Design review of a minibinder against a Microvirga DUF1488 protein

The target was a DUF1488 domain-containing protein from Microvirga.

Target sequence: MRSDDPTWRQDIGALVFRPEGHQGGCFVHRLAFRSLGQETFRESCEAFFRSHEDVFERAAQAKIQRAGVSSTENFHLTSRDIRRALGEASGPL

Starting binder sequence: PSPEEKKQILEKIKKELELLKKAGSNPESIEEVFDELLRILKKELKKIGISEKELKKVVNEVRNQ

Computed backbone of the complex, before any changes:
Amino acid sequence: MRSDDPTWRQDIGALVFRPEGHQGGCFVHRLAFRSLGQETFRESCEAFFRSHEDVFERAAQAKIQRAGVSSTENFHLTSRDIRRALGEASGPL
Amino acid sequence: PSPEEKKQILEKIKKELELLKKAGSNPESIEEVFDELLRILKKELKKIGISEKELKKVVNEVRNQ
Repeated sequence: MRSDDPTWRQDIGALVFRPEGHQGGCFVHRLAFRSLGQETFRESCEAFFRSHEDVFERAAQAKIQRAGVSSTENFHLTSRDIRRALGEASGPL
Repeated sequence: PSPEEKKQILEKIKKELELLKKAGSNPESIEEVFDELLRILKKELKKIGISEKELKKVVNEVRNQ
């Protein structure tokens, strides 16, 4: 399943997407977007996600590996995870 | 904001945190996101007169569930 169409969970206040090859959901709370300089409502968070899809995918894959996330687990990203992916053009290699 | 408005804000935060905890199944990522949210919220809520003590009480209630 591709991560191009995120789901907005209004009850949690989070954007949810499925990383490539992962069966569980990856949750990004609205306040993580706030920390990244965005507004916290659905449309702002979705717009930022769509303009940085590769960054969110890299952050999720790095988190899965670093935290030992099993493929069926739901997990969360923080703004630090996303910033790390943004700033790692020379890579987590 | 009035005392009632502050209470409503804290209750909304508590409900969001409860659902966020329930949604996640990876404990390390849950703890990391709680630490981030506490850091952000204590700064934002201080601006409207909600103390760190009040916020920590709510966060700890959710963590101990």

All structures and effects on binding described here were computed, and none was tested by experiment.

The first variant, N26D/E36L, scored far below the starting design, which remained the baseline. In the binder's loop, N26 had hydrogen-bonded to target E73 and the N74 backbone and rested against target F75. Aspartate lost these contacts, and neighboring S25 also let go of target N74. On the binder's second helix, leucine gave up the hydrogen bonds from E36 to target S79. Either substitution could have caused the drop.

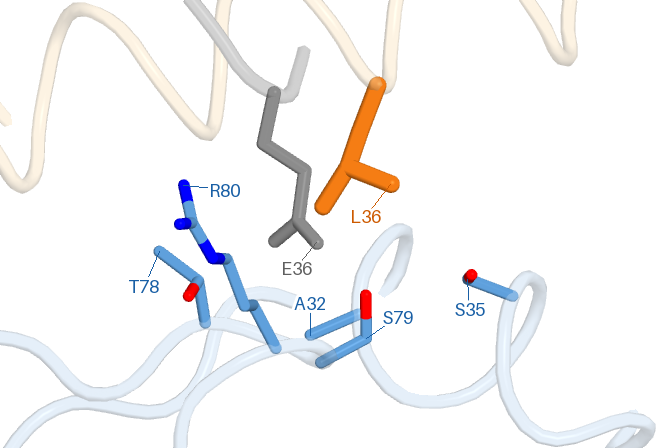
E36L near target A32, T78 and S79, with the old side chain in gray, the new one in orange and target residues in blue. In every panel, a dashed line is a polar contact in that particular model; the discussion ignores those that don't recur across predictions.

I30V/E32D scored above the baseline and replaced it. Binder position 30 only grazed target H76 with either side chain. The shorter D32 kept the salt bridge to target K63 but no longer lay close to target D81. Relief of that acid-to-acid repulsion was a plausible reason for the gain, although the substitutions were not separated.

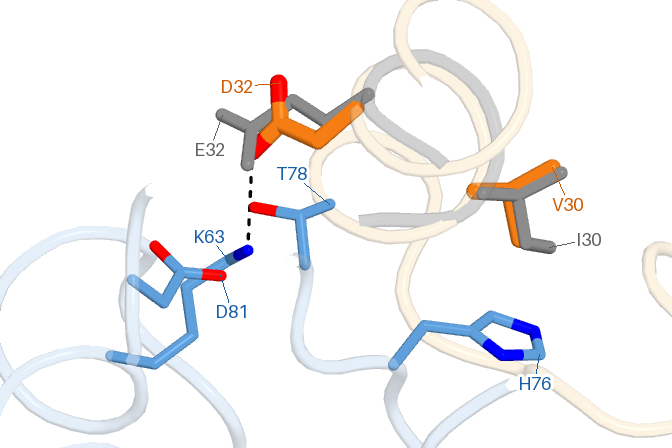
E32D and I30V with target K63, H76 and D81.

V33F/L37V/R39D scored below the baseline. The larger F33 reached target H29 as well as H76, while V37 withdrew from target H29 and only brushed L31. D39 removed a positive charge from beside target R83 but made little contact of its own. Lost packing or the loss of arginine may have outweighed the ring's wider reach.

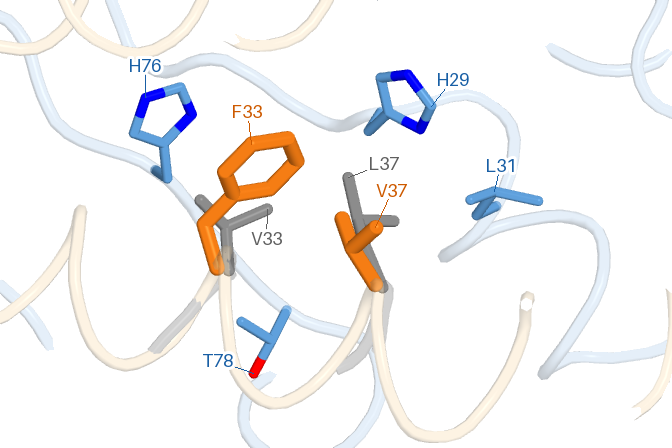
V33F and L37V with target H29, L31 and H76.

S25N/E36K came in below the baseline. N25 kept the backbone pairing with target N74 but lost the serine's side-chain hydrogen bond. K36 still lay against target T78, yet it lost the bonds to target S79 and brought a positive charge near target R83, which probably made lysine a poor fit.

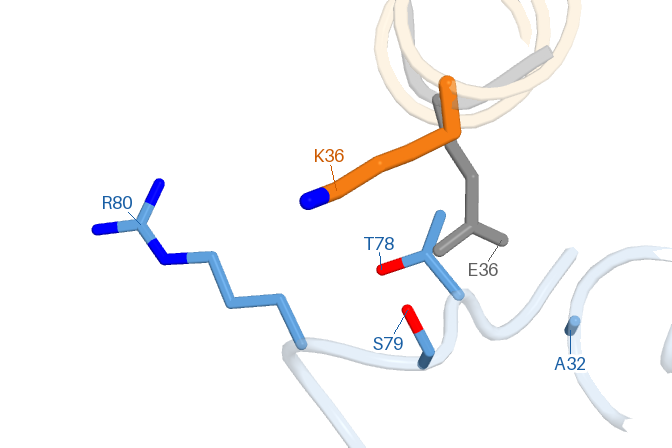
E36K beside target A32, T78 and S79.

With L19N/D32E/L37P, the design scored below the baseline. N19 added a hydrogen bond to the backbone of target D11. However, E32 returned an acid to the vicinity of target D81, and P37 touched target L31 without reaching H29. Proline also tends to disrupt helices, so the cost may have extended beyond those contacts.

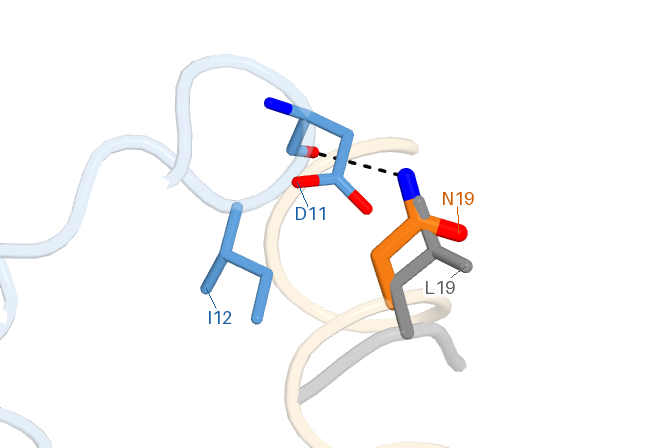
L19N beside target D11 and I12.

S25Y/E28L/R39Y scored far below the baseline. Beforehand, binder S25 had bonded to the backbone of target N74, binder E28 had leaned on target A67, and binder R39 had sat near target R83. The variant could not be placed reliably on the target, so its contacts were unknown. Crowding of the loop by tyrosine was one possibility.

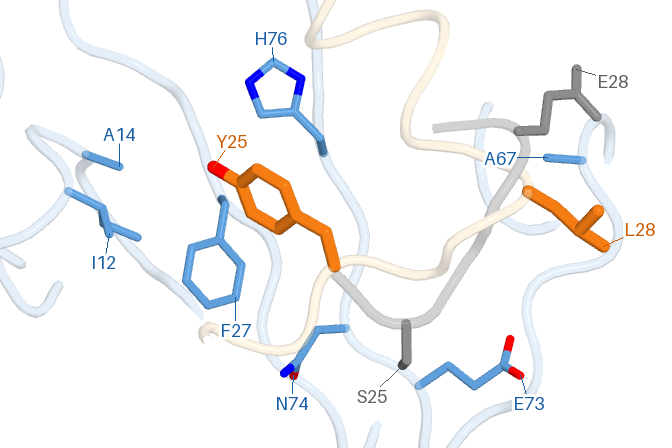
S25Y and E28L with target F27, A67, E73 and N74.

N26E/E36Q fell far below the baseline. E26 retained the backbone pairing with target N74 but lost the hydrogen bond to target E73 and the contact with F75. Unlike asparagine, a charged glutamate side chain cannot donate a hydrogen bond to another acid. Q36 kept the bond to the backbone of target S79 but not to its side chain. As in the first variant, position 26 was a suspect.

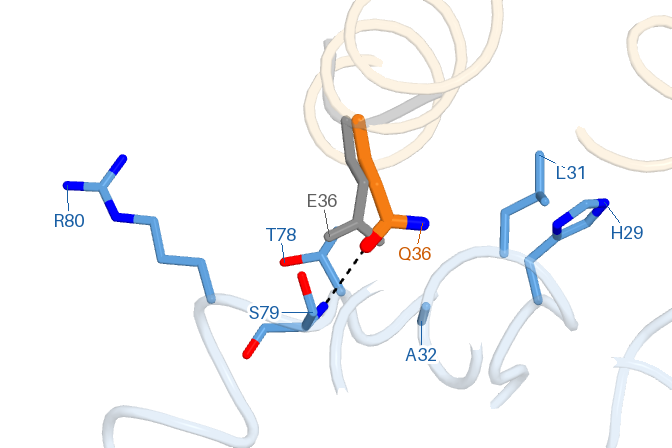
E36Q near target A32, T78 and S79.

L20N/S25T/V33F scored above the baseline, and all three substitutions were carried forward. On the binder's first helix, N20 stayed against target I12 and H76 and added a hydrogen bond to the I12 backbone. It surrendered leucine's contact with target H29, which F33 now reached from the second helix. T25 preserved serine's bonds to target N74. The ring may have taken over the packing while the amide satisfied a backbone group, though no substitution could be credited alone.

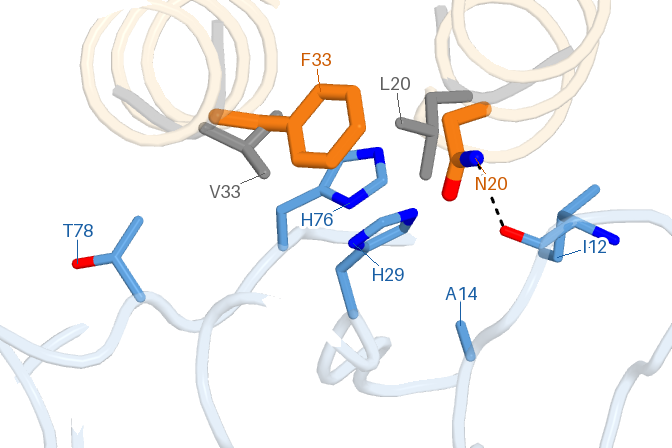
L20N and V33F with target I12, H29 and H76.

E16I/E36D/E44P scored about level with the baseline and was not kept. I16 lay against target H29 but lost the hydrogen bond to it and the salt bridge to target R30. P44 lost the salt bridge to target R34, while D36 preserved the bonds to target S79. Neither bridge appeared essential in this combination.

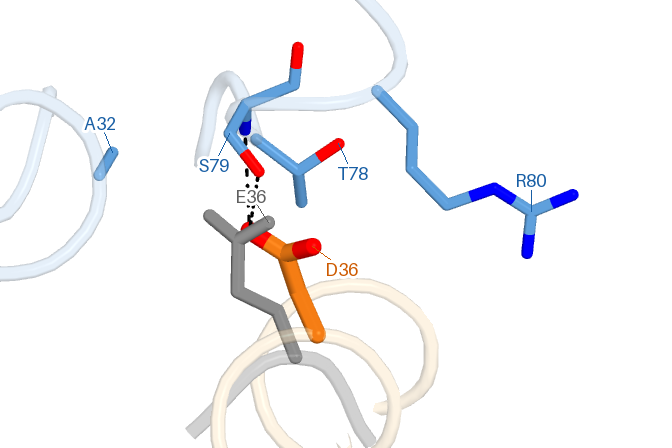
E36D beside target T78, S79 and R80.

G24A/E36L/L37V/L41V scored above the baseline and took its place. The new methyl group of A24, in the loop, settled against target F27. L36 exchanged the hydrogen bonds to target S79 for nonpolar contact with target L31, still touching A32 and T78. The smaller V37 and V41 drew back from target L31, as did binder I40, and binder R39 gained a hydrogen bond to target S35. Since E36L was tolerated here, the first variant's drop more likely reflected N26D or the different surrounding residues.

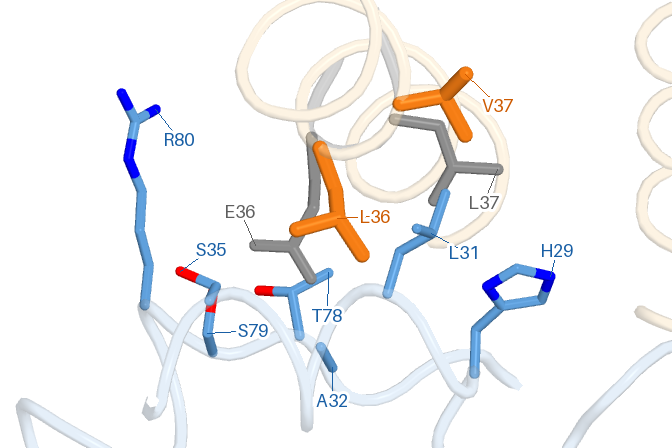
E36L and L37V with target H29, L31, A32 and T78.

E16R/L36I scored far below the baseline. Binder E16 had formed a salt bridge with target R30 and a hydrogen bond with H29. Arginine bonded to the backbone of target I12 instead and set its positive charge near target R30. I36 lost contact with target A32, and binder R39 lost its bond to target S35. Because neutral isoleucine had been tolerated at position 16, repulsion was a likelier contributor than the missing bridge alone.

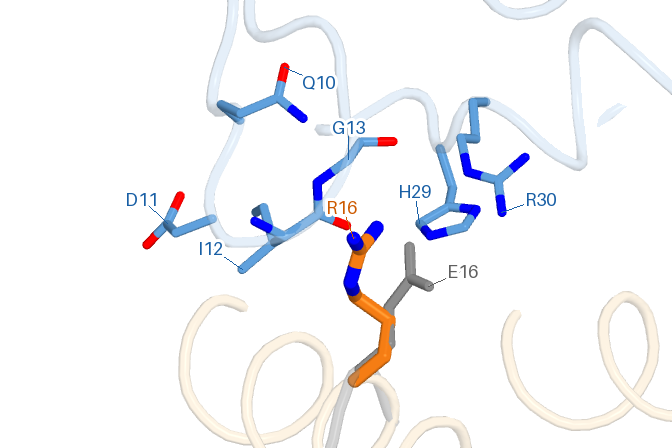
E16R near target I12, H29 and R30.

E16D/N20L/A24F landed far below the baseline. The replaced residues had supplied the salt bridge to target R30, the bond to the target I12 backbone and the contact with target F27. No dependable model of the new complex emerged. Leucine had been accommodated at position 20 earlier, so suspicion fell more on the bulky F24 or the shortened D16, without contacts to confirm it.

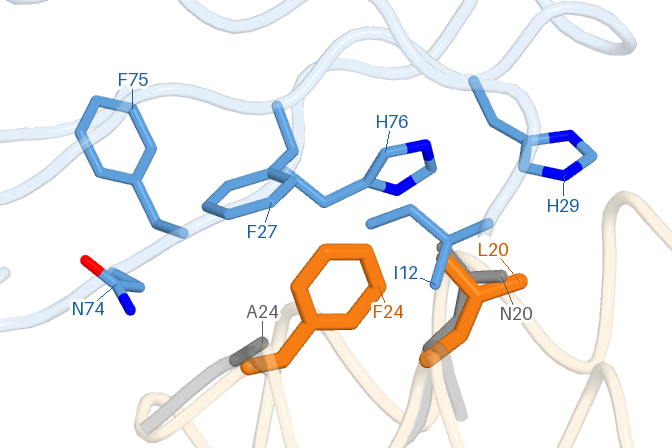
N20L and A24F with target I12, F27 and H76.

L36E/V41L/E44P scored much the same as the baseline, which was retained. E36 recovered the hydrogen bonds to target S79, and binder L41 and I40 again met target L31. Against that, P44 lost the salt bridge to target R34 and binder R39 lost its bond to target S35. The polar and nonpolar arrangements around position 36 seemed comparable, although gains and losses may have cancelled.

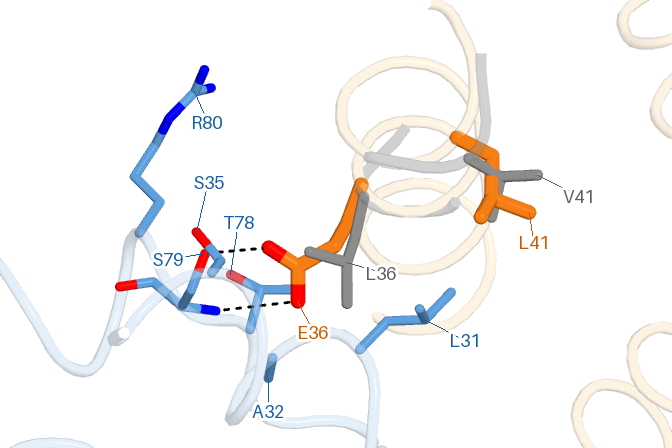
L36E and V41L near target L31, A32 and S79.

N26R/F33M scored far below the baseline. R26 made a salt bridge with target E73 and reached the backbone of target A67 and G68, but abandoned the pairing with target N74 and the contact with F75. M33 touched target H76 without reaching H29, and binder N20, A23 and A24 also lost contacts. The long arginine may have pulled the loop out of position despite its complementary charge.

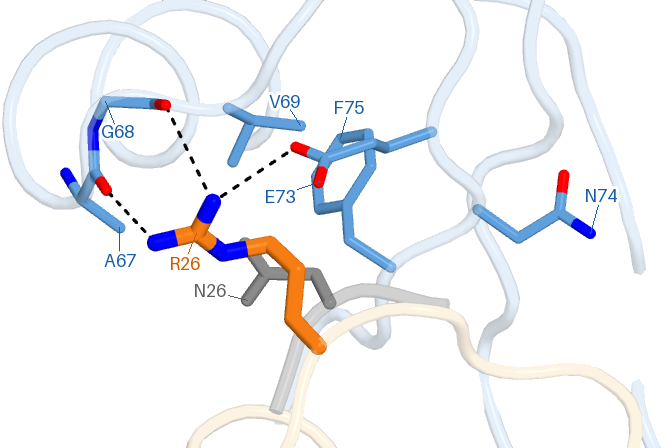
N26R with target A67, G68, E73 and N74.

L36E/R39D put the design far below the baseline. E36 again bonded to target S79, whereas D39 lost arginine's hydrogen bond to target S35 and found no lasting partner. Binder A23 and A24 also slipped away from target I12 and F27, respectively. L36E had been tolerated alongside V41L/E44P, which pointed toward R39D. That earlier variant had lost the bond to target S35 too, however, so this bond alone did not explain the drop.

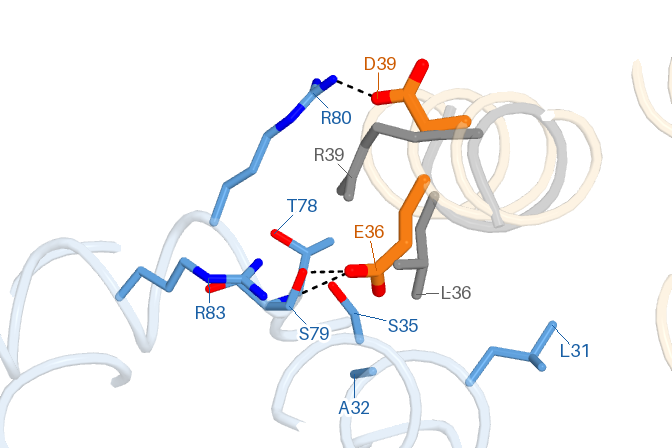
L36E and R39D with target S35, S79 and R83.

L19E/A24S/V30D scored far below the baseline. Position 19 remained at the fringe of target D11 and I12. S24 traded the contact with target F27 for a bond to the target N74 backbone, and D30 bonded to target H76, which valine had only skimmed. Meanwhile, binder N20 lost its packing against target I12 and H76 and its backbone bond to H76. The new polar contacts apparently did not repay the disturbed fit.

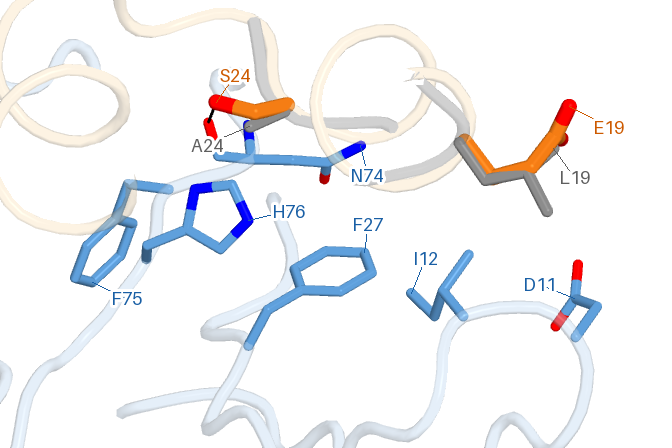
A24S and L19E with target D11, I12, F27 and N74.

A23M/D32K/F33D/R39E came out far below the baseline. Its placement on the target was too uncertain to assign contacts. Judging from the baseline, methionine could have crowded the space A23 occupied against target I12 and F27, and K32 would have faced the like charge of target K63. D33 removed the ring that had covered target H29 and H76, and E39 replaced the arginine bonded to target S35. Any of these could have contributed.

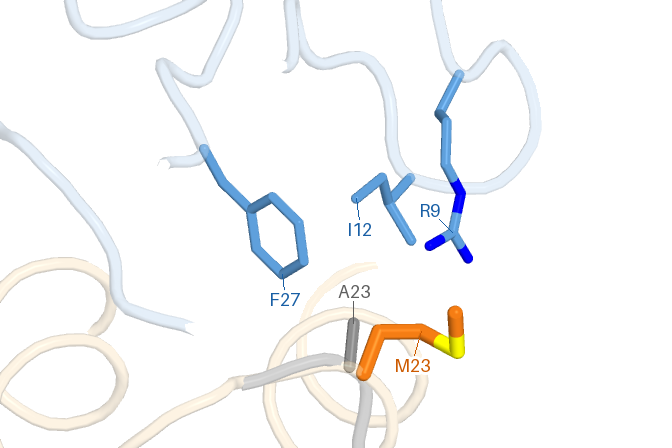
A23M near target R9, I12 and F27, with the variant overlaid on the earlier design's pose.

N20S/N26D/I40V scored far below the baseline. S20 kept its backbone bond to target H76 but no longer reached target I12. D26 held on to target N74 and F75, yet placed a negative charge beside target E73, where asparagine had made a hydrogen bond. V40 touched target L31 and R34 in addition to S35, which apparently could not offset the losses.

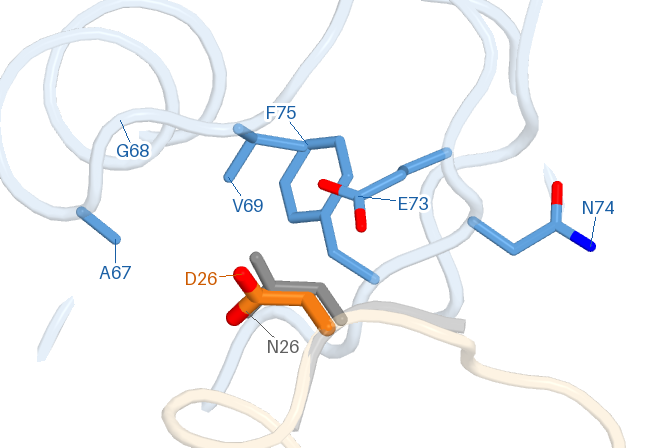
N26D beside target E73, N74 and F75.

The best design was therefore the baseline established by G24A/E36L/L37V/L41V. It carried L20N/G24A/S25T/I30V/E32D/V33F/E36L/L37V/L41V relative to the start, scored far above the starting design, and had a confidently predicted interface.

Final binder sequence: PSPEEKKQILEKIKKELELNKKAATNPESVEDFFDLVLRIVKKELKKIGISEKELKKVVNEVRNQ

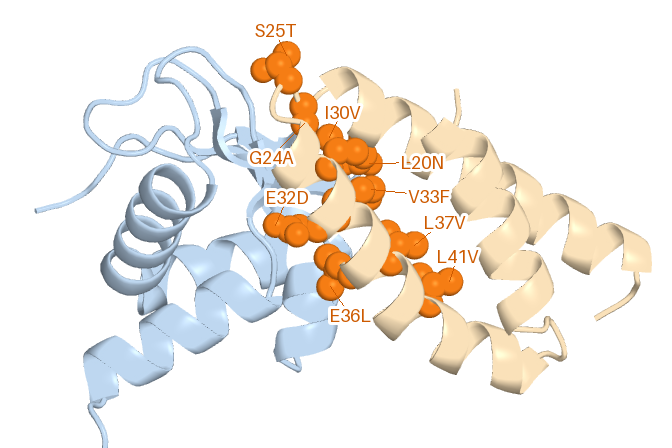
The whole final complex, with the target in pale blue, the binder in pale orange and side chains that differ from the start as orange spheres.

The predictions favored a binder whose loop paired with the backbone of target N74, using serine or threonine at position 25 and asparagine at 26 to engage target E73 and F75. Around it, they favored small alanines at 23 and 24 against target F27, asparagine at 20 for the target I12 backbone, and phenylalanine at 33 across target H29 and H76. Binder S29, which was never varied, also met target F75 and H76. Along the second helix, a short acid at 32 suited target K63 while staying clear of D81. Position 36 accepted either leucine against target L31, A32 and T78 or an acid bonded to target S79, and arginine was preferred at 39 despite the nearby target R83. The salt bridge from binder E44 appeared dispensable.

Because substitutions always came in groups, what to avoid remained an inference. Every variant that replaced binder N26 or R39 scored below its baseline. The predictions also disfavored designs with positive charges at binder positions 16, 32 or 36, bulky side chains at 23 through 25, or new polar contacts gained at the expense of packing against target I12, F27 and H76.